Designing a nanobody against a barnacle fatty acid-binding protein

The target is a fatty acid-binding protein from Thoracicalcarea, a group of barnacles.

Target sequence: MVAYNGEYKLETSENFDEYMKAVGVGMLTRKAAASATPVLTVTVDGDHWKIKQVTSFKTHEEEFTIGVEQEKSTPDGRKVKSIVTKEGDKIIDKQVGDKTSIIIREFSDAGITSIATVDNISCKRFYKRQ

Starting nanobody: EVQLLESGGGEVQPGGSLRLSCAASGFTLSDYSMSWYRQAPGKQREWVSYIDSDGFINYAESVKGRFTISRDNAKNTLYLQMSSLRAEDTAVYYCAKSNPGTYQSTSSRDGAVWGQGTLVTVKP

Co-folded model of the target and the binder:
Amino acid sequence: MVAYNGEYKLETSENFDEYMKAVGVGMLTRKAAASATPVLTVTVDGDHWKIKQVTSFKTHEEEFTIGVEQEKSTPDGRKVKSIVTKEGDKIIDKQVGDKTSIIIREFSDAGITSIATVDNISCKRFYKRQ
Amino acid sequence: EVQLLESGGGEVQPGGSLRLSCAASGFTLSDYSMSWYRQAPGKQREWVSYIDSDGFINYAESVKGRFTISRDNAKNTLYLQMSSLRAEDTAVYYCAKSNPGTYQSTSSRDGAVWGQGTLVTVKP
């Protein structure tokens, strides 16, 4: 089984600015996000998850229980209703705000492949396991 | 008083079927996201299936194709139809109602109300 706990550093990012535009992120926030190389720290205890995102500019932390809908803030500052479910080594985060986005994070020995989709606009980011 | 009462568990042979029910009182079930979880002896609780207020459904990979979540809004009841049961499905099954609170940047909460559970035993 893939181990989820660990640190993961952003290595590649495709189409992230277009995704952020589509979910309604303002230009200044998108500019800051484009220059960031976040490190994610994932901590899992059964169905309870914590994901801490650290950049040189800020720290953002989220907690969730698989299968439980909650309101949360995204790292870029949007408030959304979020439910995270799990299919094998994929966690699927459905986020409903002004727009609905679906973020699929697939864990492997190499890292996390994150695909986020809104209005048929997708971005792909890979975070390498450290 | 919000309450969830699971029923329909029991003993079943491998390959058999069971339908679990979760009767809700004190709230309108269709207004909330609802999940099934299970906990086998000595194991951590695991998520099984989810249905939201819009009818979006998802399943854990281990049960996909074998289990079906549904609800009957007139009866205020959530269901889990289980088929092709295996020994590893033996567990206490729980339903849970999401209870989203106001999110704050420095805090998190257990956002769920849980039932008491119903035991499913798959015998050899």

The site is a patch of strands and loops. Target residues I66, G67, V68 and E69 form a loop that offers backbone groups, nonpolar surface and a negative charge, with I83, T85, E87 and K94 on nearby strands. The binder meets it with its framework and its three variable loops, CDR1 to CDR3. Numbering is sequential along each chain, not by an antibody scheme.

Every structure and outcome here is a computational prediction, with no laboratory measurement behind it. Each candidate carries swaps in the binder and is compared with the working design, the best so far.

1. S35→Y, in CDR1, is predicted to impair binding. The serine hydrogen-bonds to the backbone of target G67, whereas the tyrosine variant has no reliable placement on the target. A small side chain that reaches the target's main chain probably leaves too little room for a ring.

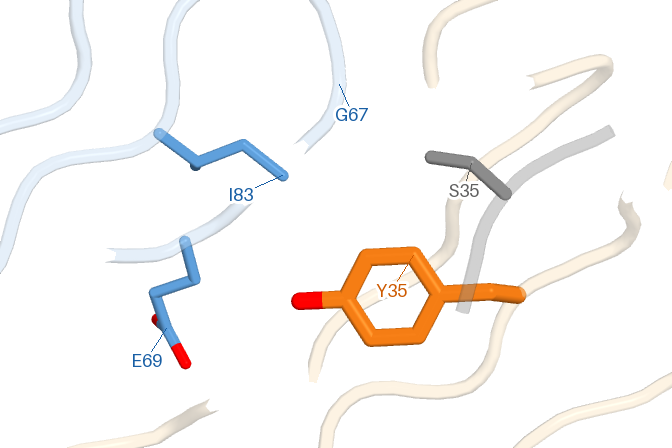
S35→Y beside target G67, E69 and I83, with the old side chain gray, the new one orange and target residues blue. The close-ups each come from a single predicted structure, whose polar contacts are dashed; only those that persist from model to model count as bonds in the text.

2. With G111→P in CDR3, the candidate is predicted to bind worse. The glycine only grazes target V68, yet with proline the binding arrangement becomes uncertain. Proline restricts the backbone and may exclude a loop shape that glycine allows.

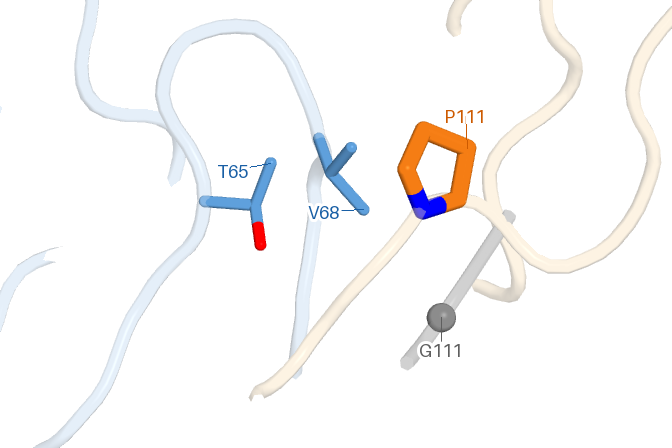
G111→P laid onto the earlier design's pose, near target T65 and V68.

3. The CDR2 swap D54→W is predicted to impair binding. The aspartate has no lasting target partner, and the variant cannot be placed with confidence, so contacts do not explain the loss.

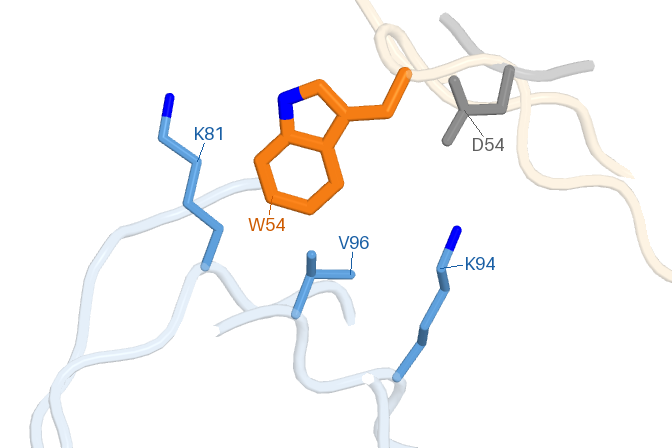
D54→W with target K81, K94 and V96.

4. The candidate carrying Y103→I in CDR3 is predicted to bind worse. The tyrosine rests against target K72, while isoleucine yields no dependable complex. A flat ring may suit the long lysine side chain better than a short, branched group does.

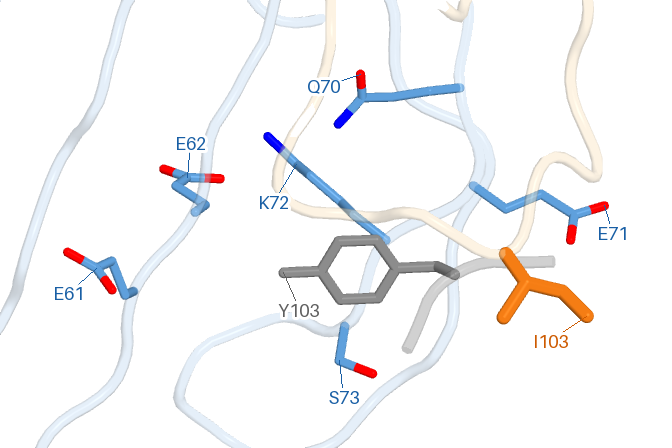
Y103→I laid onto the earlier design's pose, with target residues including Q70, E71 and K72.

5. Together, S53→R and Y59→F in CDR2 are predicted to improve binding. The serine has no steady partner, but arginine forms a salt bridge with target E69, despite lying near the like charge of target K81. Residue 59 brushes target K86 and E87 with either ring. The bridge is a plausible cause, although neither swap is tested alone. Both enter the working design.

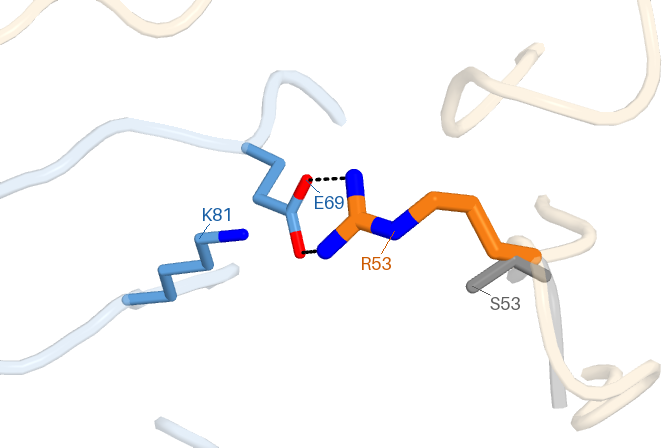
S53→R with target E69 and K81.

6. A112→M, in CDR3, is predicted to impair binding severely. The alanine's methyl group sits against target V68, and with methionine no convincing pose emerges. Both side chains are nonpolar, so the difficulty is probably size.

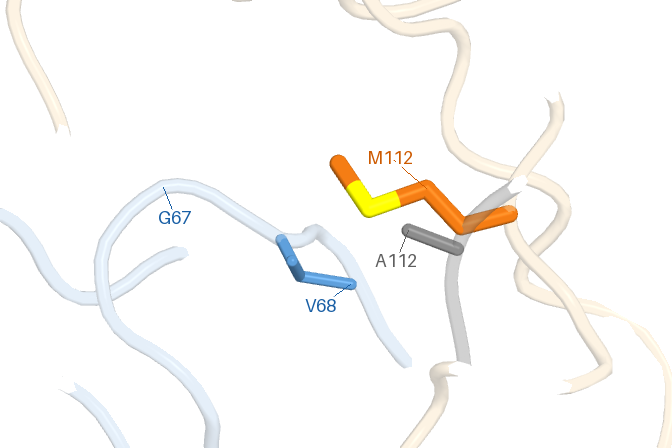
A112→M beside target G67 and V68.

7. Combining S98→M and S105→E in CDR3 gives a candidate predicted to bind far worse. Binder S98 lies against target E69 and hydrogen-bonds to its backbone, while S105 only skims target E61. The variant's placement is unreliable. Losing the hydrogen bond or bringing two acids together could each contribute.

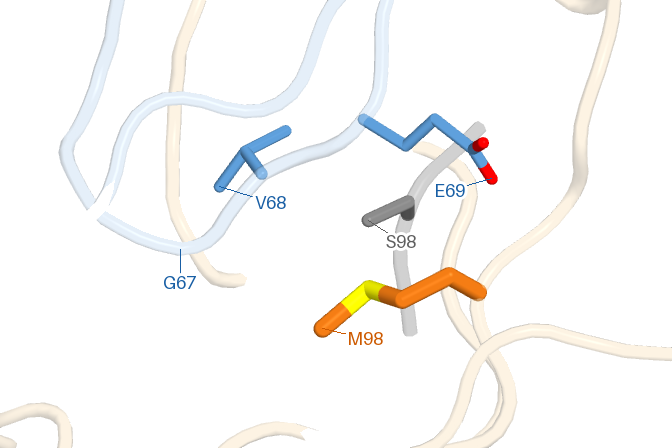
S98→M with target G67, V68 and E69.

8. The CDR2 swap N58→S is predicted to improve binding. Asparagine hydrogen-bonds to target T85 and E87. Serine keeps the bond to E87, and elsewhere binder Y103 gains packing against target K72. The shorter polar side chain may let the surfaces settle together more comfortably. S58 is carried forward.

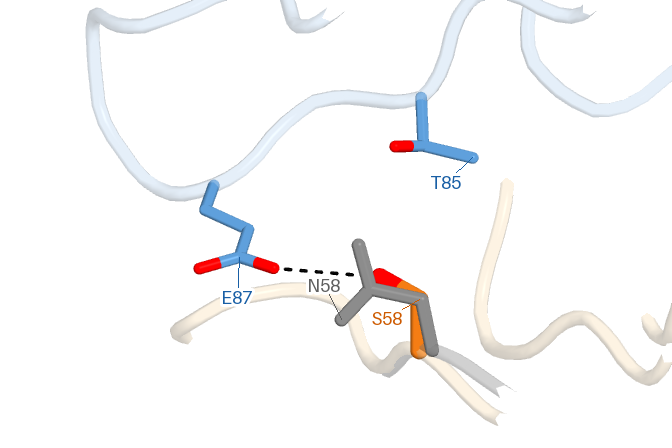
N58→S beside target T85 and E87.

9. The CDR3 pair S98→A and N99→D is predicted to impair binding greatly. No trustworthy pose remains. Alanine lacks the hydroxyl with which S98 can bond to the backbone of target E69, and aspartate adds a negative charge where N99 lightly touches that same acid. Their effects cannot be separated here.

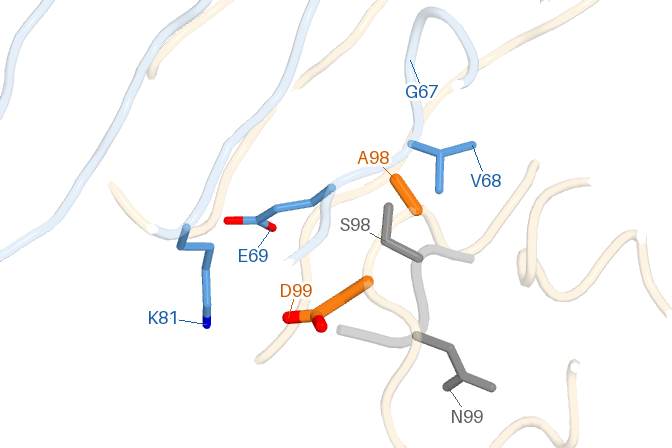
S98→A and N99→D with target G67, V68, E69 and K81.

10. With N99→S alone, the candidate is predicted to bind worse. Either residue makes only glancing contact with target E69. Binder D110 gains a hydrogen bond and packing with target T65, but binder W47 loses its packing on target K86, as does Y103 on target E71. The asparagine may matter indirectly, by shaping CDR3.

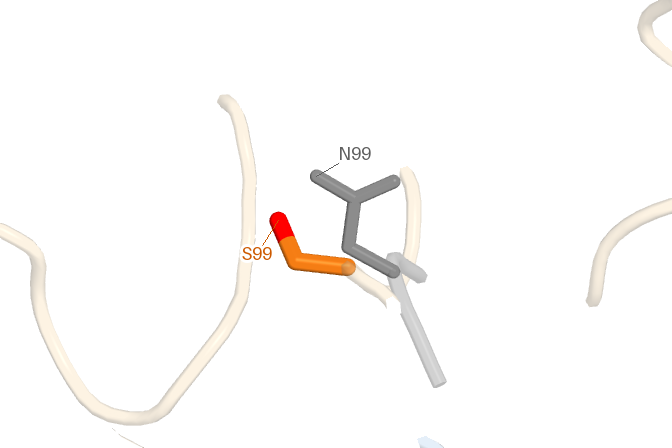
N99→S, with no target residue close enough to be drawn.

11. S98→F is predicted to impair binding sharply. The serine's fit against target E69 gives way to an uncertain complex. This swap isolates position 98 and suggests that a bulky ring cannot stand in for a small hydroxyl group at the target's backbone.

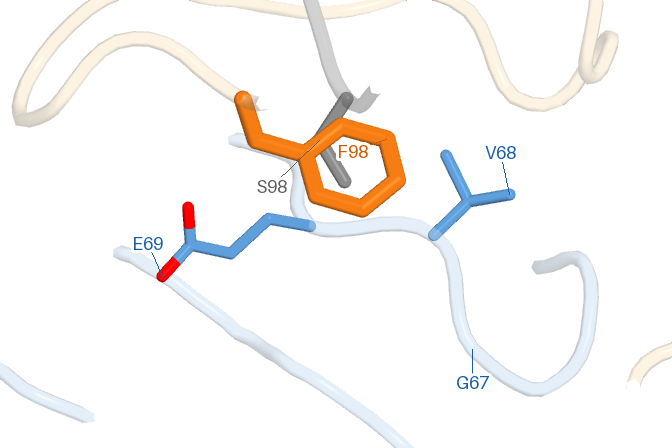
S98→F beside target G67, V68 and E69.

12. The candidate with S33→R in CDR1 is predicted to bind far worse. The serine touches and hydrogen-bonds to target E69, while the arginine variant finds no well-defined position. Although its charge complements the glutamate, arginine probably cannot fit so close to the loop.

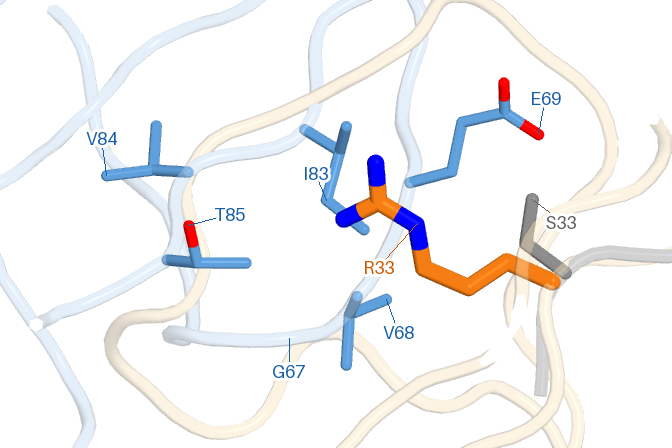
S33→R laid onto the earlier design's pose, with target residues including G67, E69, I83 and T85.

13. S58→L, in CDR2, is predicted to impair binding greatly. Serine hydrogen-bonds to target E87, and with leucine the complex is no longer modelled confidently. Asparagine and serine can both donate a hydrogen bond to this acid, whereas leucine would probably cover it without offering a partner.

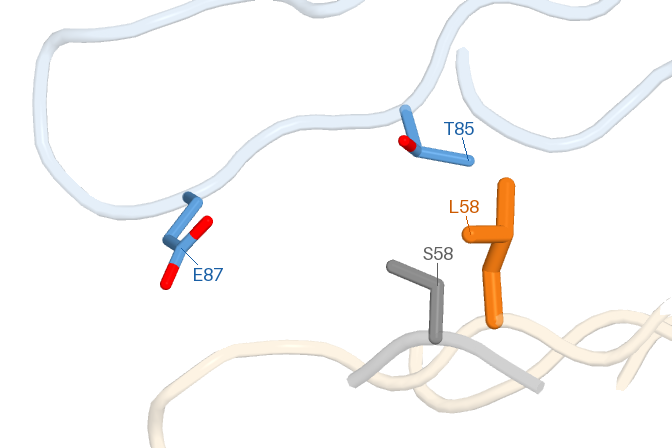
S58→L with target T85 and E87.

14. With Y103→D in CDR3, the candidate is predicted to bind worse. In the working design the tyrosine lies against target E71, K72 and K79, but aspartate keeps no regular contact, even with the lysines. Taken with the isoleucine result, this suggests a need for the ring's reach and breadth.

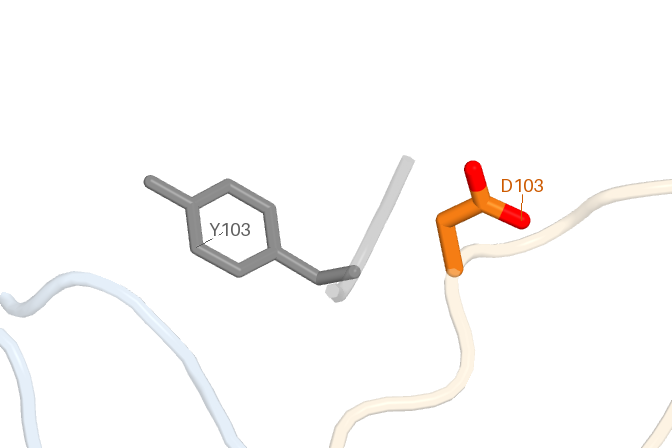
Y103→D with the old binder laid onto the new pose and no target residue close enough to be drawn.

15. P100→N, in CDR3, is predicted to leave binding about the same. Proline brushes target E69, and asparagine brushes both E69 and E71. Binder D110 gains packing on target T65 while Y103 loses it on target K72, changes that may offset each other. The working design keeps proline.

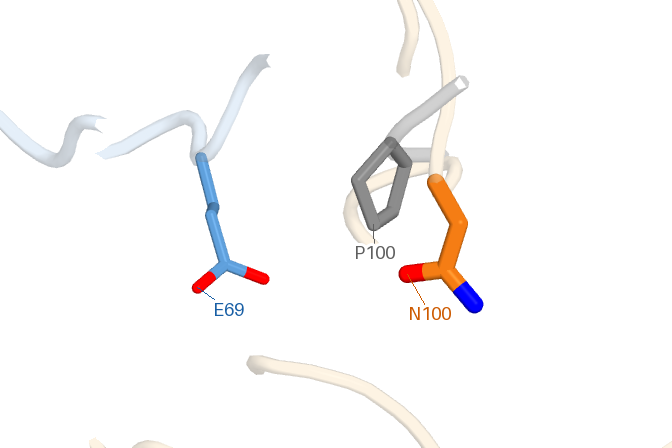
P100→N near target E69.

16. The CDR1 swap S33→G is predicted to improve binding greatly. Glycine gives up the serine's hydrogen bond and packing with target E69, leaving only a faint touch. In CDR2, D54 gains a salt bridge to target K94 and F56 settles against target I83, although D52 now lies near the like charge of target E69. In the framework, Y37 and Q44 lose packing on target I66 and G46 respectively, and R45 loses its salt bridge to target D47. Removing the side chain may let CDR2 seat more closely, which also fits the result with arginine. G33 joins the working design.

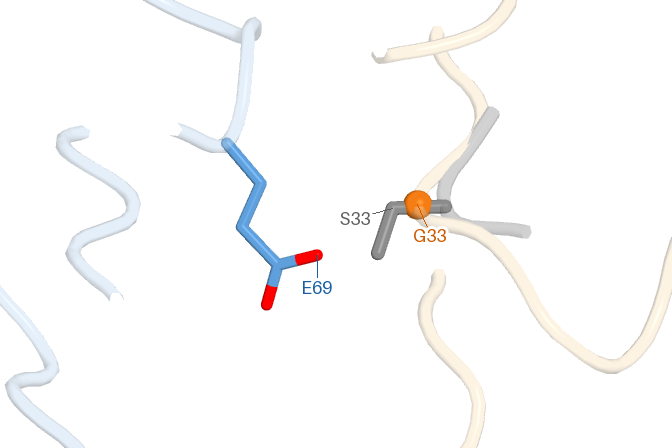
S33→G beside target E69.

17. The candidate carrying S98→K is predicted to bind far worse. Serine holds the backbone of target E69, while lysine leaves the pose in doubt. An opposite charge seems to be no substitute for a short side chain bonding to the main chain, in keeping with the other swaps here.

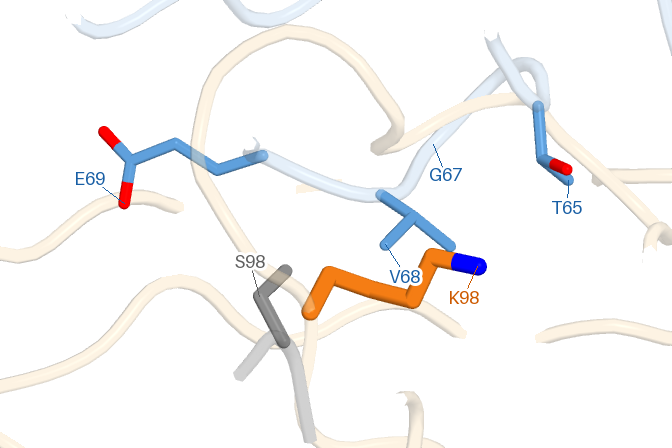
S98→K laid onto the earlier design's pose, with target T65, G67, V68 and E69.

18. D52→Q, in CDR2, is predicted to impair binding severely. Aspartate forms a salt bridge with target K94 while sitting near target E69, and glutamine holds no stable contact. The binder shifts, losing the Q44 hydrogen bond to target D45, the W47 backbone hydrogen bond to target D47 and the packing of Y50 on target T85. The attraction to K94 appears to outweigh any repulsion from E69.

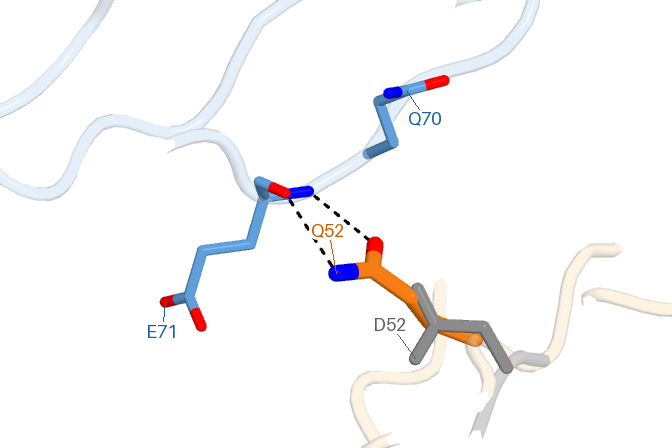
D52→Q with the old binder laid onto the new pose, showing target Q70 and E71.

The best design overall is candidate 16, which carries S33→G, S53→R, N58→S and Y59→F. It is predicted to bind far better than the starting nanobody, and its interface is modelled with confidence.

Final sequence: EVQLLESGGGEVQPGGSLRLSCAASGFTLSDYGMSWYRQAPGKQREWVSYIDRDGFISFAESVKGRFTISRDNAKNTLYLQMSSLRAEDTAVYYCAKSNPGTYQSTSSRDGAVWGQGTLVTVKP

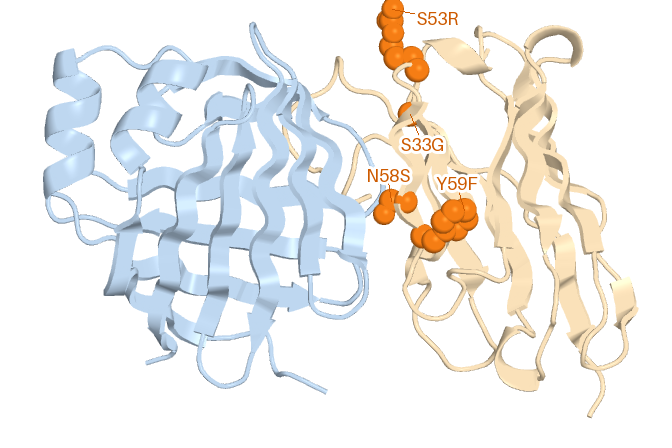
The whole final complex, with the target pale blue, the binder pale orange and side chains that differ from the start as orange spheres.

Against the target loop from I66 to E69, the predictions favor small binder residues: glycine at 33, serines at 35 and 98 to hydrogen-bond to the backbone, and alanine at 112 against target V68. Aromatic residues provide broader packing, with binder W47, Y50 and F56 together covering target I66, G67, I83 and T85. Tyrosine is also preferred at 103, although it is not among the main final contacts.

On the strands, the predictions favor matched polar partners. Binder D52 and D54 pair with target K94, binder K64 pairs with target E87, and a serine at 58 hydrogen-bonds to target T85 and E87. R53 and F59 are supported only as a pair, and the arginine's salt bridge is not a main feature of the final interface. The predictions argue against bulk at binder positions 33, 35, 98 and 112, proline at 111, leucine at 58, and removing the negative charge at 52.